# Editing a minibinder against Si:dkey-33c12.4

The target was Si:dkey-33c12.4, from Percomorphaceae.

Target sequence: VIQLDEAFVNMGNRLAASGQYEKAVKCFTEAIKFNPKEFKLFGNRSLCFERLQQYESALTDADVALSMEPNWIKGLFRKGKALCGLKRYYEASLIYKEVLRLESTKKTKV

Starting binder sequence: MSRRERRREIRAFLEMLRLEYRALQIILRREEEEDDPDVPFEAGELEEILALILLYEEEEEEEEARRRRQ

Modelled complex:
């Protein structure tokens, strides 16, 4: 079970790196079935949907990831990219500003 | 659309692109530090954003030049 979800994640990553985003989506969808609380899988699928120009699906997956990890910087960026694809540029600007704010806050805490 | 409205739209979109660029730089630095990214970002994503920034900066400069000739 753990070996199967690891295999799907690894295959999804390789397919995405080679630009085979439709196949990568299928792999991440299978991985999610085995591990539905792993927020990074939704972030990975969101990236693939954005590259396929399926921006509503990309936004939905980014929001699912952020519901689990609200300050996940990569998740915020995925949401920003989806919003850009939907031509919701002001909302994308706000999301990117939040990424910058979170980075600045981490530096202050150190 | 008026020339003034177009200049405002170009500036607003350019500001969004610059924010995106800065946000992606943060992500790439963190990916390098973690040394174990879940999905590799494409090497060209940062360059794509930069190309758009340069394109729209050129349009902004053209609009500024027209304004000065007036």
């Amino acid at each position: 079970v753990i070996q199967l979800d690891e295999a799907f994640v690894n295959m999804g990553n390789r397919l995405a790196a080679s630009g085979q985003y439709e196949k990568a989506v299928k792999c991440f969808t299978e991985a999610i079935k085995f591990n539905p609380k792993e927020f990074k899988l939704f972030g990975n699928r969101s990236l693939c949907f954005e590259r396929l120009q399926q921006y509503e699906s990309a936004l939905t997956d980014a929001d699912v990831a952020l519901s689990m990890e609200p300050n996940w910087i990569k998740g915020l960026f995925r949401k920003g990219k989806a919003l850009c694809g939907l031509k919701r540029y002001y909302e994308a600007s706000l999301i990117y500003k939040e990424v910058l704010r979170l980075e600045s806050t981490k530096k202050t805490k150190v | 659309m008026s020339r003034r409205e177009r200049r405002r739209e170009i500036r607003a979109f350019l500001e969004m692109l610059r924010l995106e660029y800065r946000a992606l730089q943060i992500i790439l630095r963190r990916e390098e530090e973690e040394d174990d990214p879940d999905v590799p970002f494409e090497a060209g994503e940062l360059e794509e954003i930069l190309a758009l920034i340069l394109l729209y900066e050129e349009e902004e400069e053209e609009e500024e030049a027209r304004r000065r000739r007036q």

Every structure and effect described here came from computational prediction, and none was measured.

## The binder's first helix

Given I26V, the first edit, binding was expected to stay about the same. Binder I26 had rested against target L100 and E103, while valine, one carbon smaller, met V99 and E103. Either branched side chain appeared to serve, and the starting design remained the baseline.

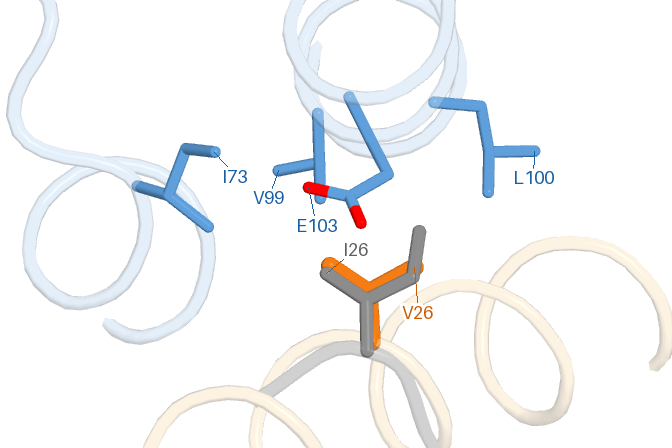
I26V beside target I73, V99, L100 and E103, with the old side chain gray, the new one orange and target residues blue. In every panel, a dashed line is a polar contact in that particular model; the text follows the consensus of the predictions, so the two can differ.

What A23Q+F41L did, basically, was reduce predicted binding. Binder A23 had nestled among target F77, Y96 and V99, whereas glutamine lay against L100 in a shifted pose. In the binder's loop, F41 had leaned on target K74 and R78, but leucine only grazed K74. Crowding at 23 or the missing ring at 41 could have been responsible, and neither edit was kept.

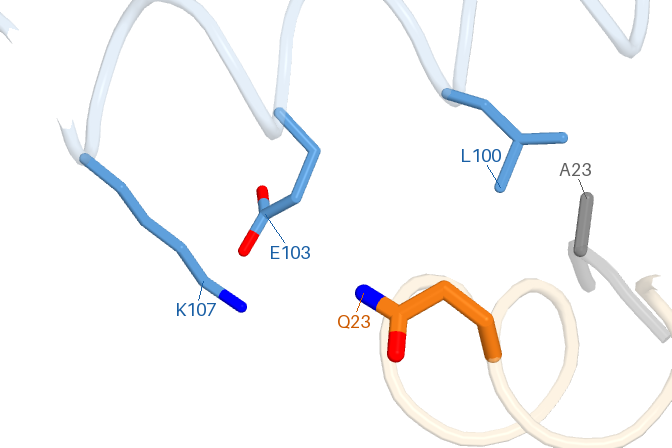
A23Q near target L100, E103 and K107, with the old binder laid onto the new pose.

The M16Y+I27L variant was predicted to bind worse and was dropped. Tyrosine kept methionine's contacts with target C84, Y89 and Y96, trading S93 for A92. Leucine at 27 retained target K74 and F77 but lost I73, and binder E20 came away from F77. The bulkier ring or the altered branching may have disturbed the helix's seating.

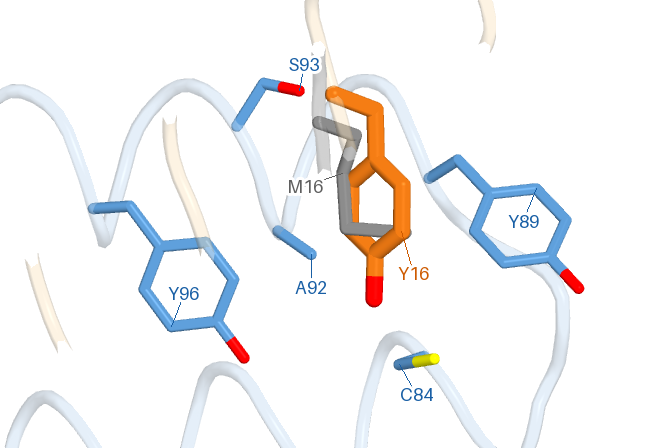
M16Y among target C84, Y89, A92, S93 and Y96.

It seemed that L19P+I27N, placed in the baseline, was highly unfavorable to predicted binding. Binder L19 had covered target S93, Y96 and K97, and I27 had covered I73, K74 and F77. The variant could not be placed reliably, so its contacts were unknown. Proline tends to break helices and asparagine is a poor partner for a nonpolar patch, making both plausible causes. The pair was discarded.

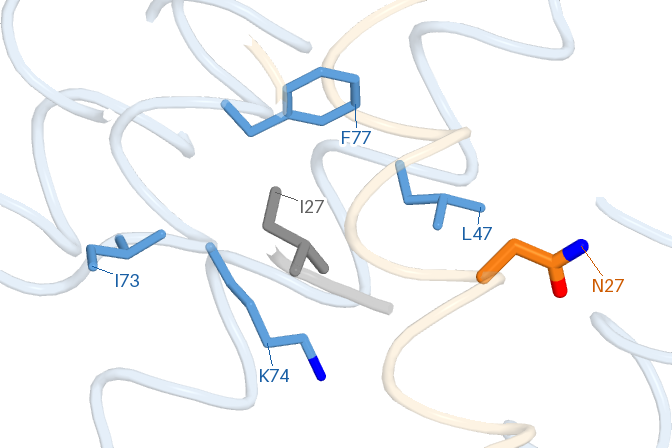
I27N near target L47, I73, K74 and F77, with the variant laid onto the earlier design's pose.

With F13K, the complex was predicted to hold more tightly, and this variant became the baseline. Lysine lay against target Y89, just as phenylalanine had. Elsewhere, binder M16 gained target A92, and binder D38 lost its salt bridge to target K40. Lysine can rest its carbon chain on a ring while leaving its charge in water, which may have suited this spot, though the contacts did not clearly explain the gain.

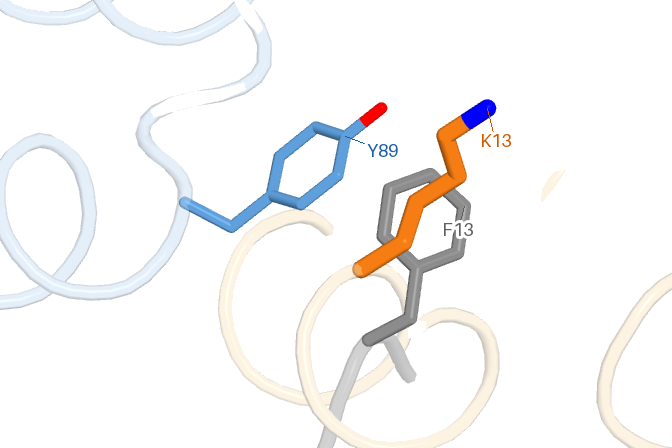
F13K beside target Y89.

## The loop and the end of the first helix

V39I seemed to leave predicted affinity intact. Both side chains sat against target F28, N44 and L47, so the extra carbon found no new partner, while binder P40 and E42 lost some contacts. The baseline kept valine.

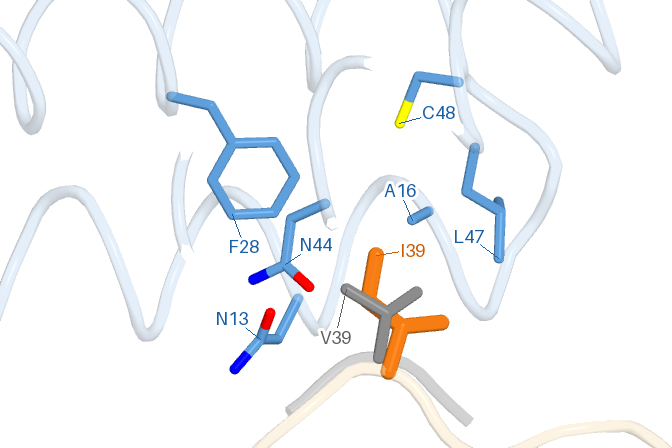
V39I among target N13, A16, F28, N44, L47 and C48.

Given I27K+D38Q, binding was expected to diminish, and the baseline stood. Lysine kept isoleucine's contacts with target I73, K74 and F77 but brought a positive charge near R78. Binder D38 had made a salt bridge to target K74 and a backbone hydrogen bond to N13; glutamine bonded to N44 instead. Binder V39 also left its pocket. Charge repulsion, the rearranged loop or both could have caused the decline.

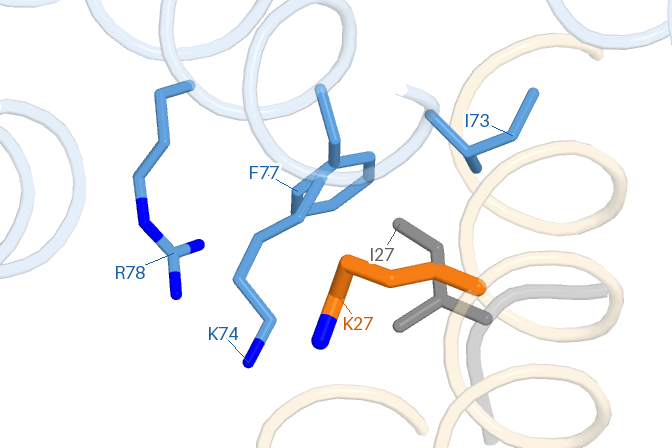
I27K near target I73, K74, F77 and R78.

What E31Q did was leave modelled binding much as it was. Glutamate had formed a salt bridge with target K74, which the neutral glutamine hardly reached. That charge pair therefore seemed dispensable here, perhaps because salt bridges open to water often contribute little. The edit was not carried forward.

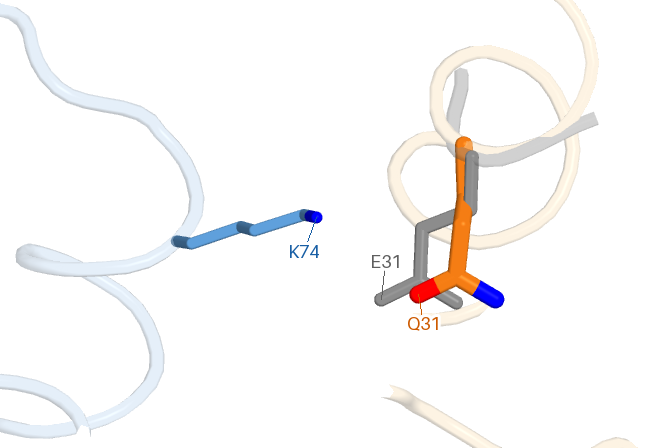
E31Q beside target K74.

The D38T variant brought no predicted gain or loss at this step and was set aside. In place of aspartate's backbone bond to target N13 and salt bridge to K74, threonine pressed against K40 and W72 and hydrogen-bonded to K74. Other loop contacts came and went, and the exchanges apparently balanced.

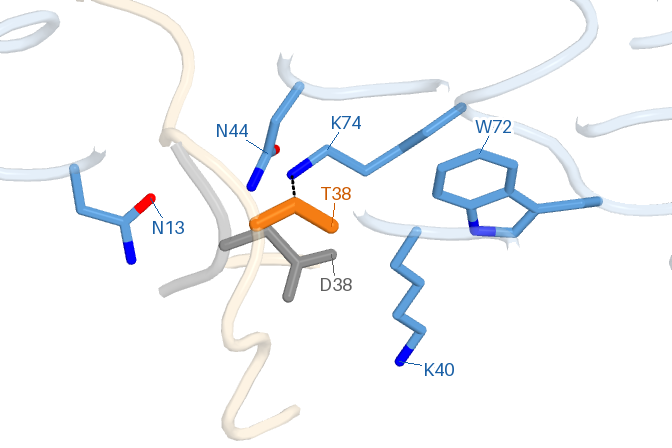
D38T among target N13, K40, N44, W72 and K74.

## Around the target's lysines and arginines

It seemed that F41Y+E42R, placed in the baseline, favored predicted binding, and both edits were carried forward. Phenylalanine had touched target K74, F77 and R78; tyrosine touched L47, F77 and R78 and added a hydrogen bond to R78, as did the backbone of binder V39. Arginine at 42 gave up glutamate's links to target Y21 and R51 and found no lasting partner. Better anchoring around R78 may have outweighed that loss, but the step did not separate the two edits.

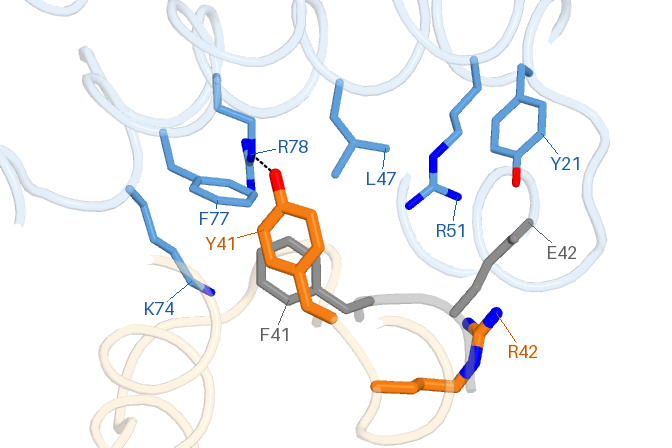
F41Y+E42R near target Y21, L47, R51, K74, F77 and R78.

The complex with the R30Q variant was computed to hold about as tightly as the baseline, which stayed in place. Arginine had paired with target E103 while sitting close to the positive K106, and glutamine only brushed these and I73. Removing an attraction together with a repulsion may have left little net change.

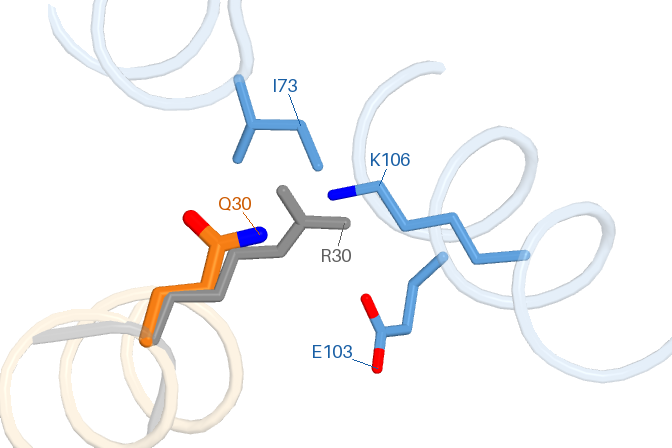
R30Q beside target I73, E103 and K106.

I27F+Y41L seemed to diminish predicted affinity sharply and was rejected. Phenylalanine at 27 met target K74 and F77, as isoleucine had. Leucine at 41, however, lost tyrosine's hold on target L47, F77 and R78, including the hydrogen bond, and merely skimmed A16, A17, Y21 and R51. Both steps containing L41 had now fared worse, suggesting a need for a ring there, although each included another edit.

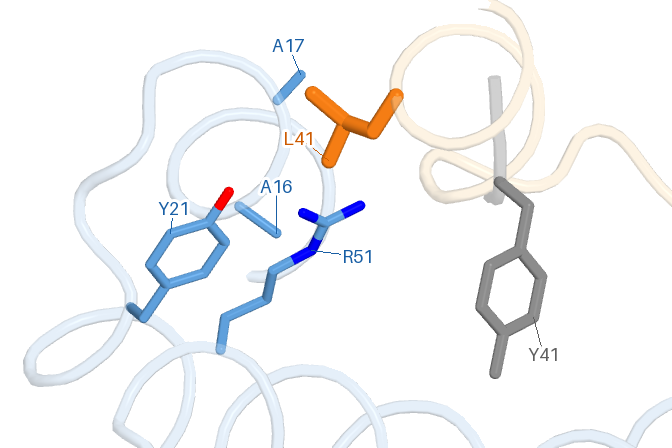
Y41L near target A16, A17, Y21 and R51, with the old binder laid onto the new pose.

Given D38T again, now alongside Y41 and R42, binding was expected to improve, and the edit joined the baseline. Threonine replaced aspartate's salt bridge to target K74 with a hydrogen bond and settled against K40 and W72, roles that suit its hydroxyl and methyl groups. It had made these same contacts earlier without benefit, so its value apparently depended on the neighboring loop residues. A neutral edit can deserve another try once its surroundings change.

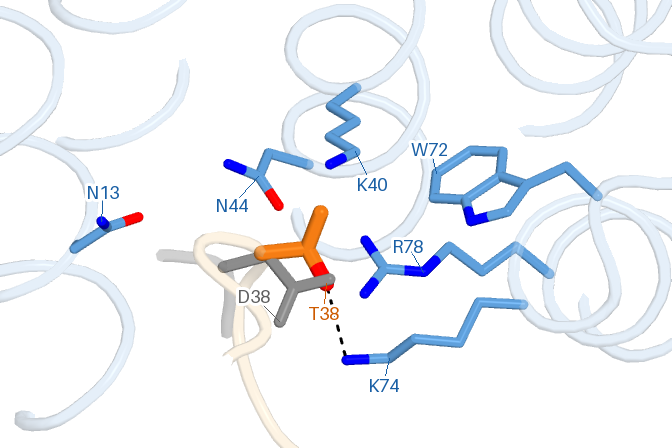
D38T among target N13, K40, N44, W72, K74 and R78.

## Both helices and the connecting loop

What L19N+E45T did was lower predicted binding, so neither edit stayed. Leucine had spanned target S93, Y96 and K97; asparagine hydrogen-bonded to S93 and touched K97 but lost the Y96 ring. On the binder's second helix, threonine offered nothing in place of glutamate's salt bridge to target R51. The new hydrogen bond apparently could not repay the combined losses.

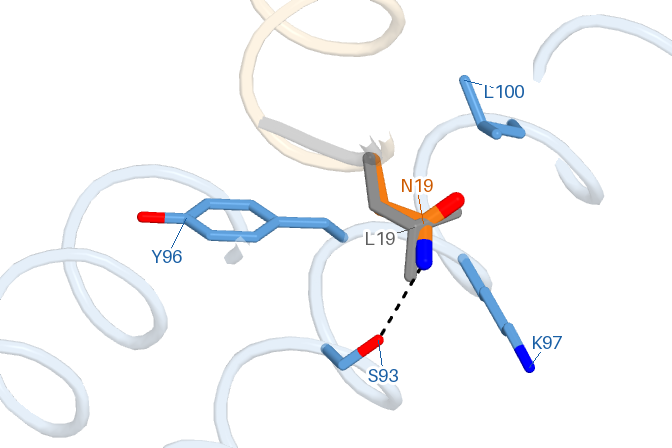
L19N beside target S93, Y96, K97 and L100.

The V39I+Y56V variant was a keeper, predicted to bind better, and became the baseline. Like valine, isoleucine at 39 fitted against target A16, F28, N44 and L47, with backbone hydrogen bonds to N44, K74 and R78. Binder position 56 had no stable contact with the target before or after. The contacts thus left the gain unexplained. A fuller pocket or an indirect effect of the second helix was possible, but V39I alone had been neutral in an earlier baseline.

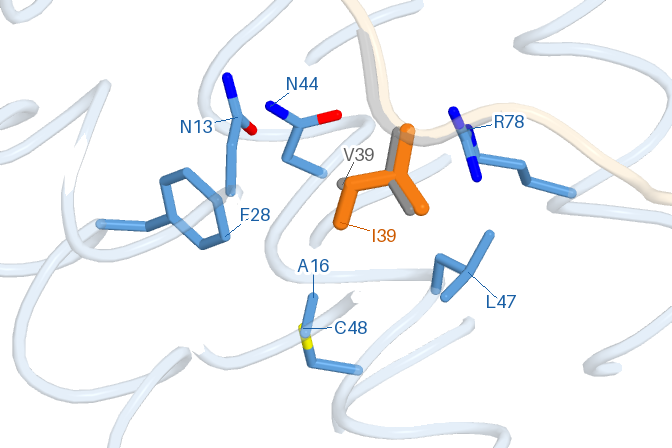
V39I among target N13, A16, F28, N44, L47, C48 and R78.

It seemed that E31D+D36N was unfavorable to modelled binding, and the baseline was retained. Binder E31 and D36 had both formed salt bridges to target K74. The shorter D31 kept its bridge, whereas the uncharged N36 lost that pairing and scarcely touched target K40. This pointed toward the missing charge at 36, without ruling out a cost from shortening residue 31.

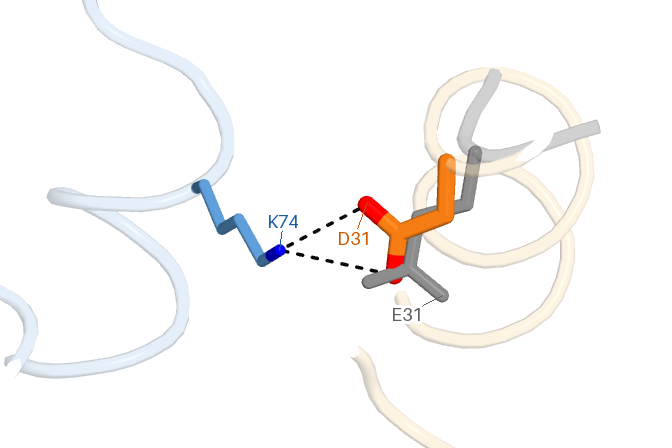
E31D beside target K74.

The complex with the I27V variant was predicted to be about as tight as the baseline, so isoleucine stayed. Valine kept target K74 and F77 but no longer reached I73. Binder R30 picked up that contact and binder I26 gained target V99, which may have compensated.

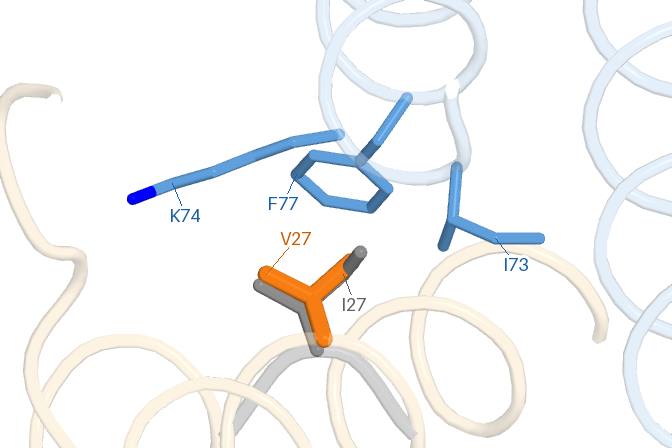
I27V beside target I73, K74 and F77.

I27V+A43P seemed to leave computed affinity intact and was not adopted. Valine again gave up target I73, with the same adjustments by its neighbors. Neither alanine nor proline at binder position 43 engaged the target steadily. Proline was probably tolerated because it sat at the start of the second helix, where its missing backbone hydrogen matters little.

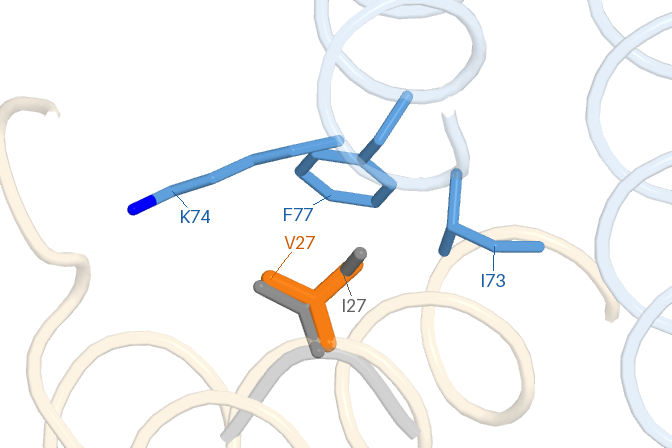
I27V, from I27V+A43P, beside target I73, K74 and F77.

## The whole interface

The best design carried F13K+D38T+V39I+F41Y+E42R+Y56V. It was predicted to bind far better than the starting design, with a confidently modelled interface.

Final binder sequence: MSRRERRREIRAKLEMLRLEYRALQIILRREEEEDDPTIPYRAGELEEILALILLVEEEEEEEEARRRRQ

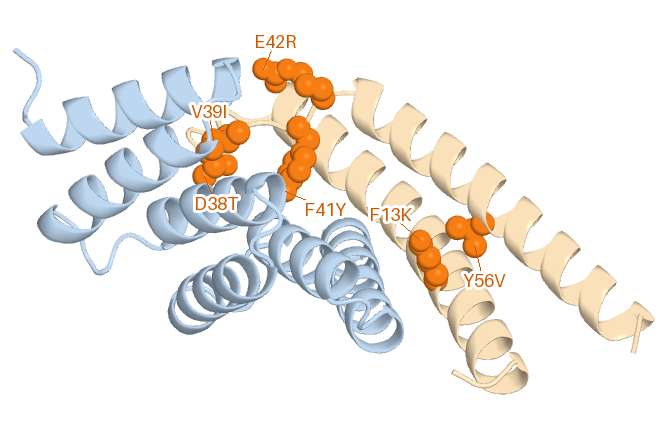
The final complex, with the target pale blue, the binder pale orange and the side chains that differ from the start as orange spheres.

The predictions favored a largely nonpolar face on the binder's first helix, with M16, L19, a small A23, L24 and branched residues at 26 and 27 covering the target surface around F77, Y96 and L100. Valine could replace isoleucine at either 26 or 27. Alongside this face, binder E20 paired with target K81, and lysine was preferred to phenylalanine at 13, against target Y89.

In the loop, the favored combination was threonine at 38 by target K40, W72 and K74, a branched nonpolar residue at 39 against F28 and L47, and tyrosine at 41 against L47 and F77. The binder's R42 and V56 arrived in improving pairs but had no steady target partners. Acids at binder 36 and 45 matched target K74 and R51, while the charges at 30 and 31 each appeared dispensable.

The changes to avoid were all inferred from paired edits. The predictions disfavored variants with proline or asparagine at 19, larger residues at 16 or 23, polar or positive side chains at 27, leucine in place of the ring at 41, or loss of the acid at 36 or 45.